# Side-chain substitutions in an antibody Fv against a VOC domain-containing protein

The target is a VOC domain-containing protein from Bacillales.

Target sequence: MSKVLRFELQVPNPEEAIQFYTNSFGWKFEKMPGPHDYWFIITGESDRPGIDGGLMKSPDGATRTTNSIEVPSVDEYINKVTENGGQVVVPKTAIPNMGYFAYCIDNQGLLFGVCEENIEA

Starting Fv, with heavy (HC) and light (LC) chains each numbered sequentially: VH: QVQLQQSGPRLVRPSQTLSLTCAISGDSITNSDYAWSWIRQSPSRGLEWLGRTYVGSSGSNDYAVSVKSRITVNPDTSRNQFTLQLNSVTPEDTALYYCAREELNLRFNVPRGFDYWGQGTLVTVSS VL: QSALTQPASVSGSPGQSITISCTGTSSDVSTVYFANWYQQHPDKAPKVLLYEVNKRPSGVSSRFSGSKSGNTASLTISGLQAEDQADYHCSSLEDMWTTVFGGGTKLTVL

A model of the two together, with the target as the first chain:
Amino acid sequence: MSKVLRFELQVPNPEEAIQFYTNSFGWKFEKMPGPHDYWFIITGESDRPGIDGGLMKSPDGATRTTNSIEVPSVDEYINKVTENGGQVVVPKTAIPNMGYFAYCIDNQGLLFGVCEENIEA
Amino acid sequence: QVQLQQSGPRLVRPSQTLSLTCAISGDSITNSDYAWSWIRQSPSRGLEWLGRTYVGSSGSNDYAVSVKSRITVNPDTSRNQFTLQLNSVTPEDTALYYCAREELNLRFNVPRGFDYWGQGTLVTVSS
Amino acid sequence: QSALTQPASVSGSPGQSITISCTGTSSDVSTVYFANWYQQHPDKAPKVLLYEVNKRPSGVSSRFSGSKSGNTASLTISGLQAEDQADYHCSSLEDMWTTVFGGGTKLTVL
């Protein structure tokens, strides 16, 4: 079984989202290094129940919330997704020294991510 | 009708900078449906994507790992064109260079192919 | 070294169907899910035939079709004609931002 590791927000204006959730709920945002903008979202203290998230710019202007599922292998689970009627819509991509991710749609078109921790990525 | 017109020198000496320009007509470089890419072709390596620019998104250019330390792609929105700069060239950079318009899958912002290509510029790197 | 492997050449007679393969060469099996195909006649720029595996742009003949199975994308040309004699290139995404090309396939129409 594989758990949902984090939620992700896709929004037209990440800076406006940062302001909104910081002012409304006290969330913290930590921008990842690299050429493509992505923020980790810290929604509370690590000793409380709940989940943290991620934030990125929506490329088509539509707002979305997606789940990111942690898996032992992105390659293996992409095959399981496609064998069960899903599709890969963003290819497996390395995050250097952290792991791999991909995005898929399920058999009804629902967008989700898969990710794998791998320090050798 | 979209056309990509290339210009630039055909002979470059080793260690110098290769510079090419691609002028766009029939579309705007600021059209967010597209990215704008440089591709080269040689007998030994075939087609090789070098890099792309996304006009209107700061800091978002993508470059092939093989040239990432030497390449810059610059848009010029006032002239509706984009340029390739490749520094410190060697004879291995001799190739036919193309610019191309690259479609984007807008829902996922993932590149999905090149629908219009420039005429090609054969650049020779030799002493 | 290309991340996508194509046969160096294929041949067929007019009226036949032929298939050109494009196989990922790494453990990264997602590469071929985004396959595109280009036709290139001598001294001409490439021209898109198919994108996203099996989608055909307006003006491209229905004789060109695409599929994938496992780590291989395929271009099929039915009803082979003399003007189909050209080089054929596949491309795909190695990751979210990186485009790669196959080595190309020379099609000869006998």
């Amino acid at each position: 079984m594989s758990k949902v590791l984090r939620f992700e927000l896709q929004v037209p204006n990440p800076e406006e989202a940062i302001q909104f959730y910081t002012n409304s709920f006290g969330w913290k945002f930590e921008k990842m290094p690299g050429p493509h903008d992505y923020w980790f979202i810290i929604t509370g203290e690590s000793d409380r129940p709940g989940i943290d998230g991620g934030l990125m710019k929506s490329p088509d202007g539509a707002t979305r919330t997606t789940n990111s599922i942690e898996v032992p292998s992105v390659d293996e689970y992409i095959n399981k997704v496609t064998e069960n009627g899903g599709q890969v819509v963003v290819p497996k991509t390395a995050i250097p020294n952290m792991g791999y991710f991909a995005y898929c749609i399920d058999n009804q078109g629902l967008l989700f991510g898969v990710c794998e921790e791998n320090i050798e990525a | 009708q979209v056309q990509l017109q290339q210009s630039g020198p055909r002979l470059v000496r080793p260690s110098q900078t290769l510079s090419l320009t691609c002028a766009i007509s029939g579309d705007s470089i600021t059209n967010s449906d597209y990215a704008w890419s440089w591709i080269r072709q040689s007998p030994s390596r075939g087609l090789e994507w070098l890099g792309r620019t996304y006009v209107g998104s700061s800091g978002s250019n993508d470059y092939a790992v093989s040239v990432k330390s030497r390449i810059t792609v610059n848009p010029d929105t006032s002239r509706n064109q984009f340029t390739l700069q490749l520094n410190s060239v060697t004879p291995e950079d001799t190739a036919l260079y193309y610019c191309a318009r690259e479609e984007l899958n807008l829902r996922f912002n993932v590149p999905r192919g090149f629908d219009y290509w420039g005429q090609g510029t054969l650049v020779t790197v030799s002493s | 070294q290309s991340a996508l492997t194509q046969p160096a050449s294929v041949s067929g007679s007019p009226g036949q169907s032929i298939t050109i393969s494009c196989t990922g060469t790494s453990s990264d099996v997602s590469t071929v899910y985004f396959a595109n195909w280009y036709q290139q006649h001598p001294d001409k720029a490439p021209k898109v035939l198919l994108y996203e595996v099996n989608k055909r742009p307006s003006g491209v003949s229905s004789r060109f079709s695409g599929s994938k199975s496992g780590n291989t994308a395929s271009l099929t040309i039915s009803g082979l004609q003399a003007e189909d004699q050209a080089d054929y290139h596949c491309s795909s995404l190695e990751d979210m931002w990186t485009t790669v090309f196959g080595g190309g396939t020379k099609l000869t129409v006998l």

All structures and binding effects here are computed, and it would take experiments to confirm them.

## HC F108V + LC V29H + LC D95Q

HC F108 in CDR-H3 rests against target V89 and L111, LC V29 in CDR-L1 against target D75, and LC D95 in CDR-L3 against target T93. Predicted affinity after these substitutions is greatly reduced, so the starting design remains the baseline.

The variant has no reliable modeled placement. Losing a large ring from a hydrophobic patch is a plausible cause, but the three effects cannot be separated.

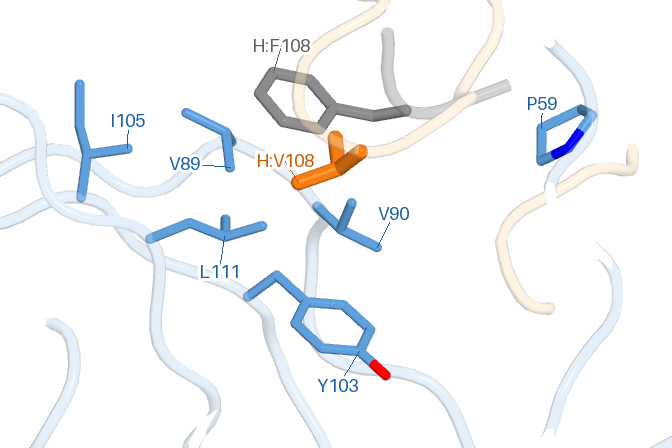
HC F108V near target V89, I105 and L111, with the old side chain gray, the new one orange and target residues blue. Throughout, dashed lines are the polar contacts of just the one model drawn; the discussion ignores those that don't recur across predictions.

## HC V110I + LC V29K

HC V110 in CDR-H3 contacts target V90, and LC V29 lies against target D75. The binder bearing both substitutions is predicted to perform like the baseline, and neither is kept.

Isoleucine preserves the V90 contact, as suits a conservative change. The lysine finds no steady partner, despite the acidic D75.

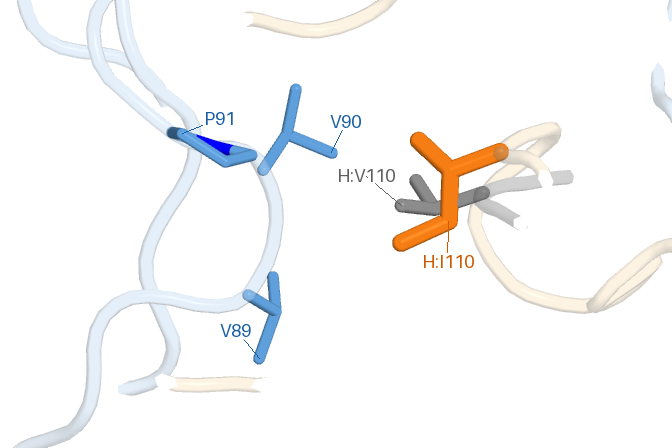
HC V110I beside target V89, V90 and P91.

## HC G113Y + LC V29K

The same replacement of LC V29, next to target D75, now accompanies one at HC G113, a CDR-H3 residue with no stable target contact. The modeled complex suggests that the pair tightens binding, and it becomes the baseline.

HC Y113 makes no lasting contact either, and LC K29 only grazes D75, so contacts do not explain the gain. Replacing glycine might stiffen the loop, but G113Y is not tested alone.

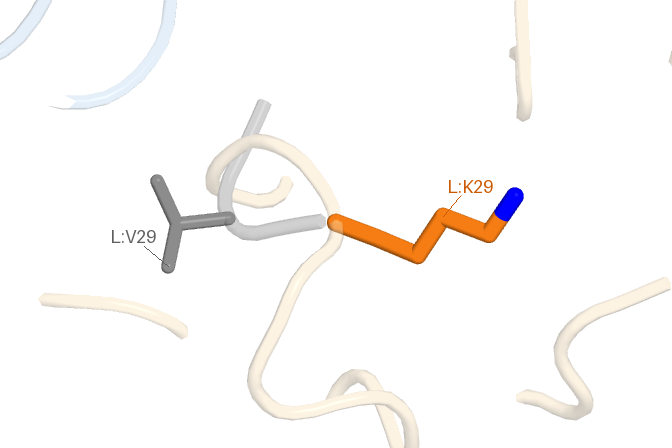
LC V29K, with the old binder laid onto the new pose and no target residue close enough to draw.

## HC S57N + HC S58K + LC S30Q

In CDR-H2, HC S57 brushes target K57 and HC S58 has no steady partner. LC S30 in CDR-L1 skims target P91 and K92. Computed affinity is essentially unchanged, so the baseline stands.

HC N57 grazes target P59, and HC K58 leans on target H36. LC Q30 meets target I78 and K92 and hydrogen bonds to the K92 backbone. The cost of ordering long, flexible side chains may offset these added contacts.

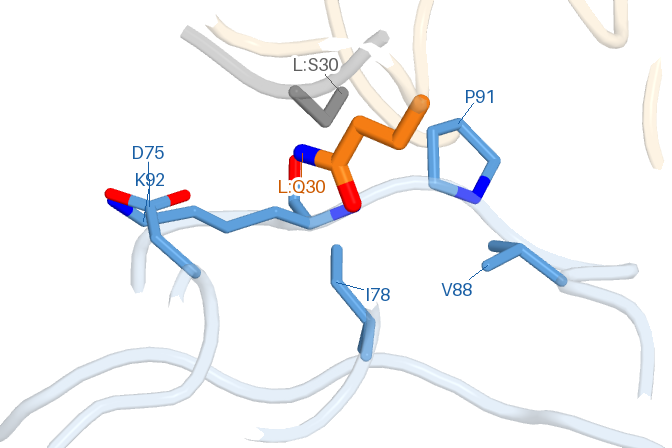
LC S30Q with target I78, P91 and K92.

## LC Y33N + LC W97S

LC Y33 in CDR-L1 covers target I78 and V88. LC W97 in CDR-L3 contacts target H36 and T93, with a hydrogen bond to H36. This variant is predicted to fall far below the baseline and is dropped.

No dependable complex emerges. Small polar side chains probably cannot replace the surface these rings bury, though either loss could dominate.

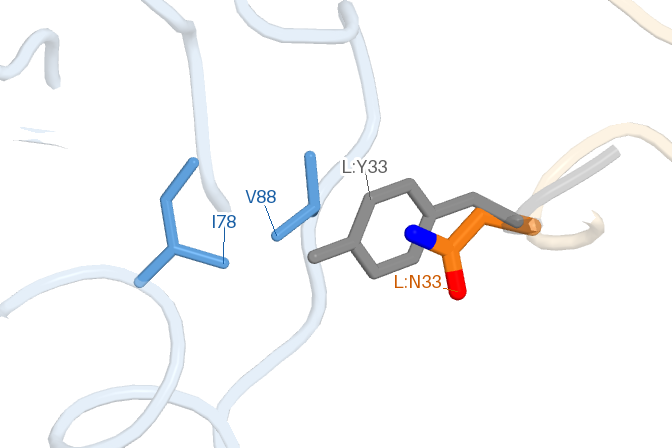
LC Y33N near target I78 and V88, with the variant laid onto the earlier design's pose.

## HC L106K + HC R107I

In CDR-H3, HC L106 lies against target D60. HC R107 hydrogen bonds to the backbone of target G109 but sits near another positive charge, target R64. Modeling suggests that the pair leaves binding about the same, and it is not retained.

HC K106 brushes D60, while HC I107 makes only glancing contacts. Neighboring HC F108 trades target V89 and I105 for Q10, P59 and a backbone hydrogen bond to D60, and HC S60 loses its bond to the target P35 backbone. Gains and losses seem to cancel.

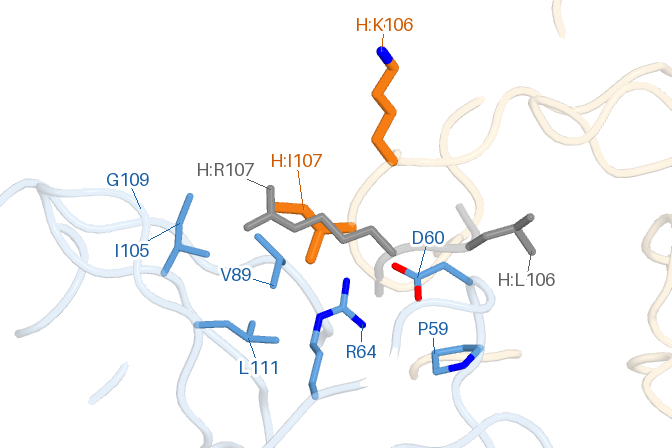
HC L106K and HC R107I near target D60, R64, G109 and L111.

## LC S30N

LC S30 makes only faint contact with target P91 and K92. Predicted affinity improves with asparagine, which joins the baseline.

LC N30 settles against both residues and hydrogen bonds to the K92 backbone. HC F108 trades target I105 for V90, LC Y33 gains a hydrogen bond to target N79, and LC M96 loses its packing against target T93. Glutamine made the same K92 bond in a variant with no net gain, so the shorter amide's fit against P91 may be what matters.

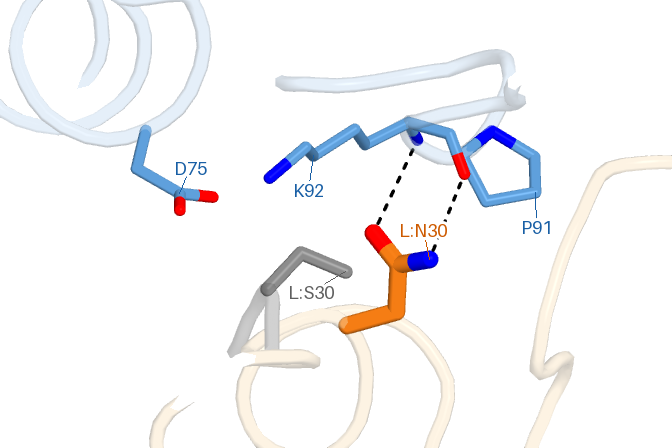
LC S30N beside target D75, P91 and K92.

## HC V110I

HC V110, which contacts target V90, now changes on its own. The resulting binder is expected to perform like the baseline, so valine stays.

Isoleucine reaches target P91 as well as V90. The site appears to accommodate the extra carbon without rewarding it.

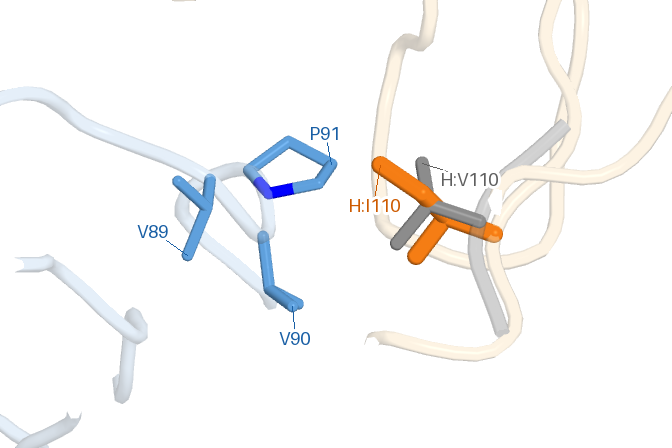
HC V110I with target V89, V90 and P91.

## HC R107I + LC F34M

HC R107 sits near target R64, while LC F34 in CDR-L1 spans target V88, V89, V90 and P91. The modeled complex suggests much looser binding, and the pair is discarded.

LC M34 retains only P91, and HC I107 touches the target only lightly. LC N30 loses its P91 contact and K92 hydrogen bond, and LC Y33 leaves target T82, although HC F108 and LC D28 gain contacts. A flexible methionine probably cannot cover this hydrophobic stretch as a flat ring does.

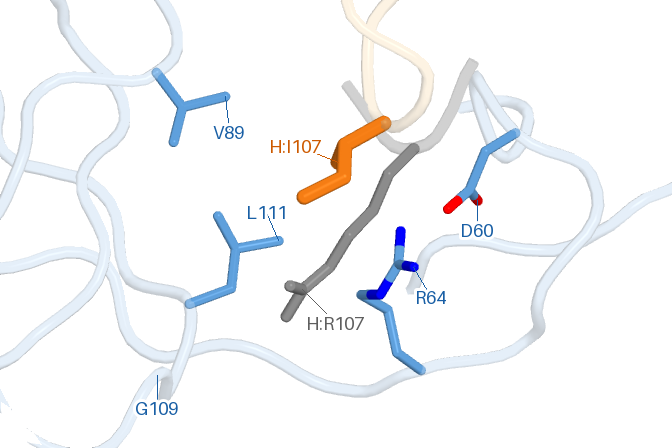
HC R107I near target D60, R64, V89 and L111.

## HC L106F + LC S27I + LC L93Y

HC L106 grazes target P59 and D60, LC S27 in CDR-L1 grazes target K92, and LC L93 in CDR-L3 rests on target P91. Predicted affinity drops sharply, leaving the baseline in place.

The model cannot place this variant with confidence. All three side chains grow, so crowding is plausible, perhaps around P91, but no single culprit is established.

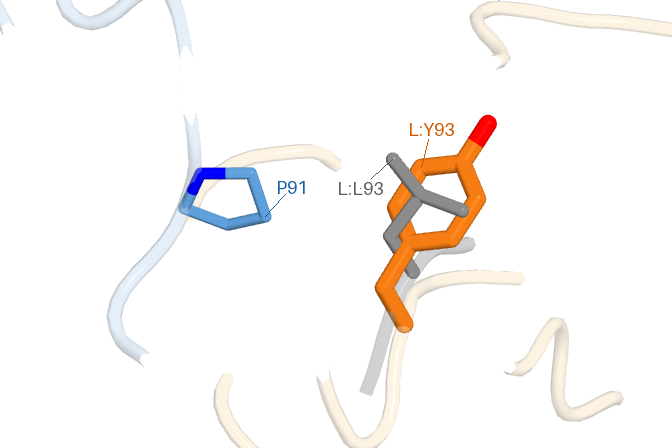
LC L93Y beside target P91.

## HC R107I

Here the only change removes the charge of HC R107 from beside target R64. This binder is predicted to match the baseline, and arginine stays.

HC I107 contacts target L111, while HC F108 leaves target V89 for Q10, P59 and Y103. Since R107I is neutral alone, the large loss with HC R107I + LC F34M points to F34M, by itself or through the combination.

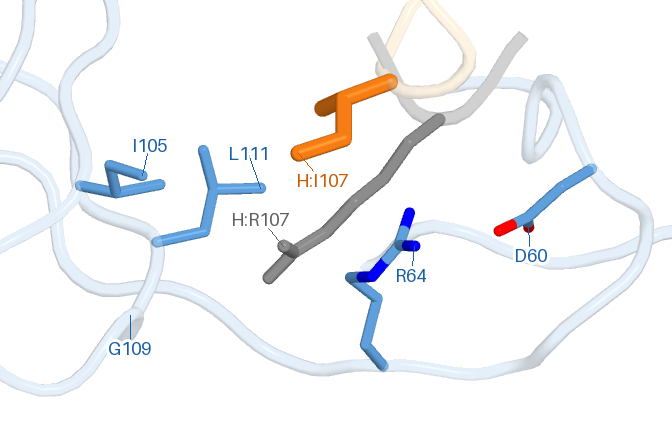
HC R107I with target R64, I105 and L111.

## HC R107Q

Glutamine offers a neutral, polar replacement for HC R107 next to target R64. Modeling suggests that it loosens binding, so it is not kept.

HC Q107 lies against R64, and LC M96 regains packing against target T93. Removing the charge repulsion is apparently not enough. Arginine may supply something useful that isoleucine makes up for with hydrophobic contact and glutamine does not.

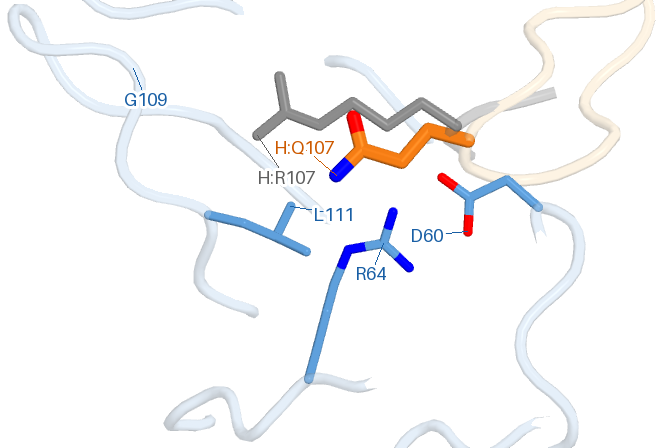
HC R107Q near target D60, R64, G109 and L111.

## HC V110Q + LC F34Y

HC V110 touches target V90, and LC F34 covers target V88 through P91. Computed affinity after this pair is greatly reduced, and the baseline holds.

There is no trustworthy pose to inspect. Both substitutions bring polar groups to the same hydrophobic stretch, where shedding their water is likely to be costly.

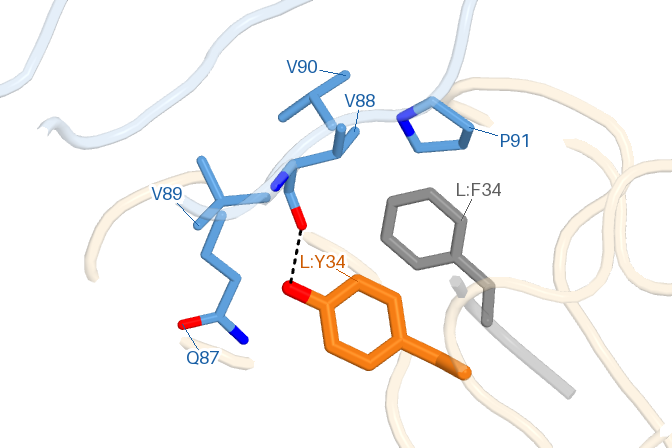
LC F34Y along target Q87 through P91.

## HC Y54T + HC V110I + LC M96Q

HC Y54 in CDR-H2 has no steady target contact, and HC V110 meets target V90. LC M96 in CDR-L3 contacts target V90, P91 and F101, and its backbone hydrogen bonds to target T93. The variant is predicted to outperform the baseline, and all three substitutions carry forward.

HC T54 has no stable partner, and HC I110 keeps V90. LC Q96 lies against V90 and T93 with the backbone bond intact. HC S60 and L106 gain packing against target H36 and D60, respectively, while HC F108 leaves V90 and LC N30 and Y33 lose their hydrogen bonds. V110I alone was neutral, so the gain probably involves one or both of the other substitutions.

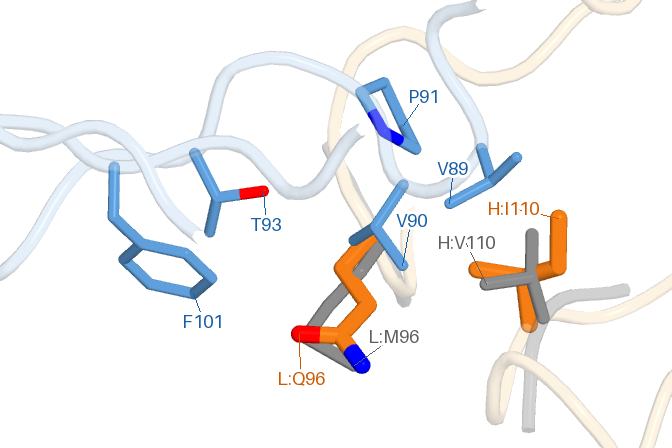
LC M96Q and HC V110I around target V90, P91, T93 and F101.

## LC Y33D + LC F34Y

LC Y33 rests on target T82 and V88, next to LC F34 on target V88 through P91. The modeled complex suggests looser binding, so neither substitution is adopted.

LC D33 only skims V88. LC Y34 hydrogen bonds to the V88 and V89 backbone but keeps close packing only with V89, and HC S60 loses its packing against target H36. The new bonds apparently fail to repay the lost nonpolar coverage.

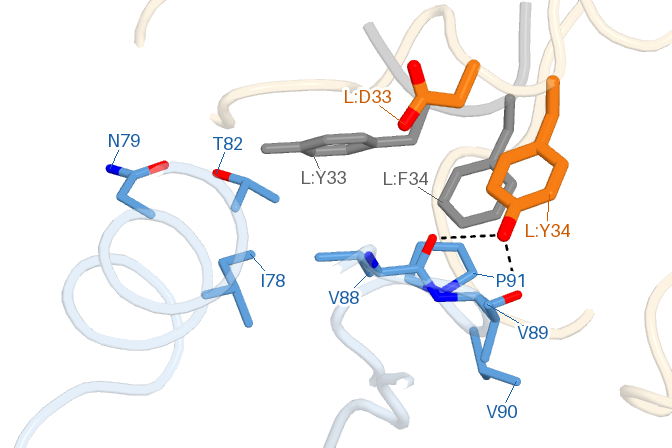
LC Y33D and LC F34Y near target T82 and V88 through P91.

## HC R107H

In the current baseline, HC R107 lightly touches target D60, R64 and G109. Predicted affinity is reduced with histidine, and arginine remains.

HC H107 hydrogen bonds to D60 and R64, but HC S60 loses packing against target P35 and H36. The local bonds may come at the expense of fit elsewhere.

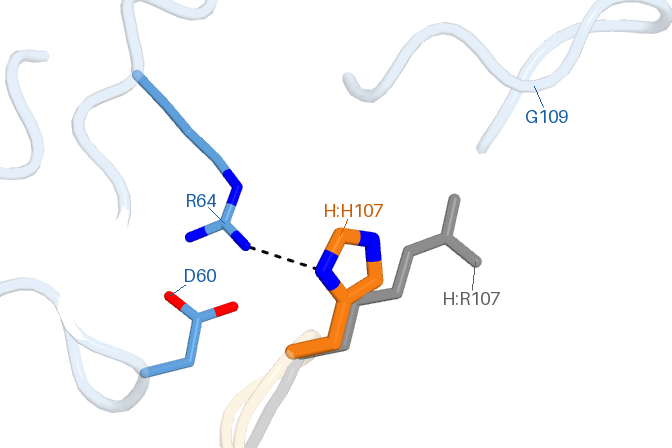
HC R107H beside target D60, R64 and G109.

## LC S27A

LC S27 now has no persistent contact with the target. The alanine variant is expected to perform like the baseline and is not carried forward.

Alanine finds no partner either, which suggests that the serine hydroxyl contributes little.

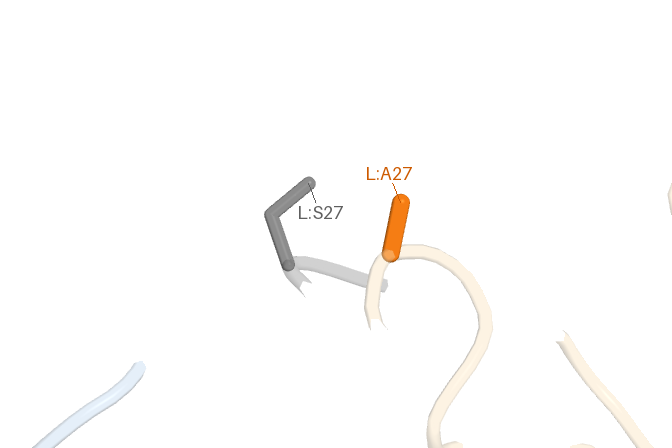
LC S27A, with no target residue close enough to draw.

## The best design and what the predictions favor

The best design carries HC Y54T + HC V110I + HC G113Y + LC V29K + LC S30N + LC M96Q. It is predicted to bind far better than the starting Fv, with a confidently modeled interface.

Final sequence: VH: QVQLQQSGPRLVRPSQTLSLTCAISGDSITNSDYAWSWIRQSPSRGLEWLGRTTVGSSGSNDYAVSVKSRITVNPDTSRNQFTLQLNSVTPEDTALYYCAREELNLRFNIPRYFDYWGQGTLVTVSS VL: QSALTQPASVSGSPGQSITISCTGTSSDKNTVYFANWYQQHPDKAPKVLLYEVNKRPSGVSSRFSGSKSGNTASLTISGLQAEDQADYHCSSLEDQWTTVFGGGTKLTVL

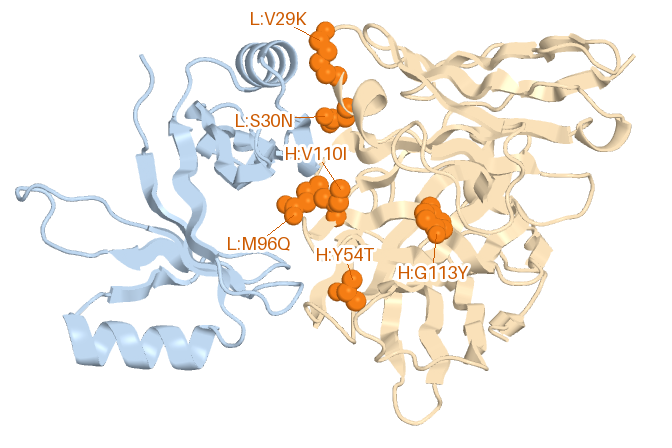
The whole final complex, with the target pale blue, the binder pale orange and side chains that differ from the start as orange spheres.

Above all, the predictions favor nonpolar coverage of target V88 through P91. That means phenylalanine at LC 34 and valine or isoleucine at HC 110. HC F108, LC Y33 and LC L93 surround this stretch, and LC W97 holds target H36 alongside HC S60 and D62. Those three rings and the leucine look worth preserving, although each was changed only in combination.

At the edges, asparagine at LC 30, against target P91, is the one substitution with a predicted gain on its own. Glutamine fits at LC 96, keeping the backbone bond to target T93. HC 107 accepts arginine or isoleucine better than glutamine or histidine. HC T54, HC Y113 and LC K29 belong to favorable combinations, but their contacts do not show why.

The predictions argue against shrinking the interface aromatics, enlarging several contact residues at once, or trading hydrophobic coverage for extra hydrogen bonds.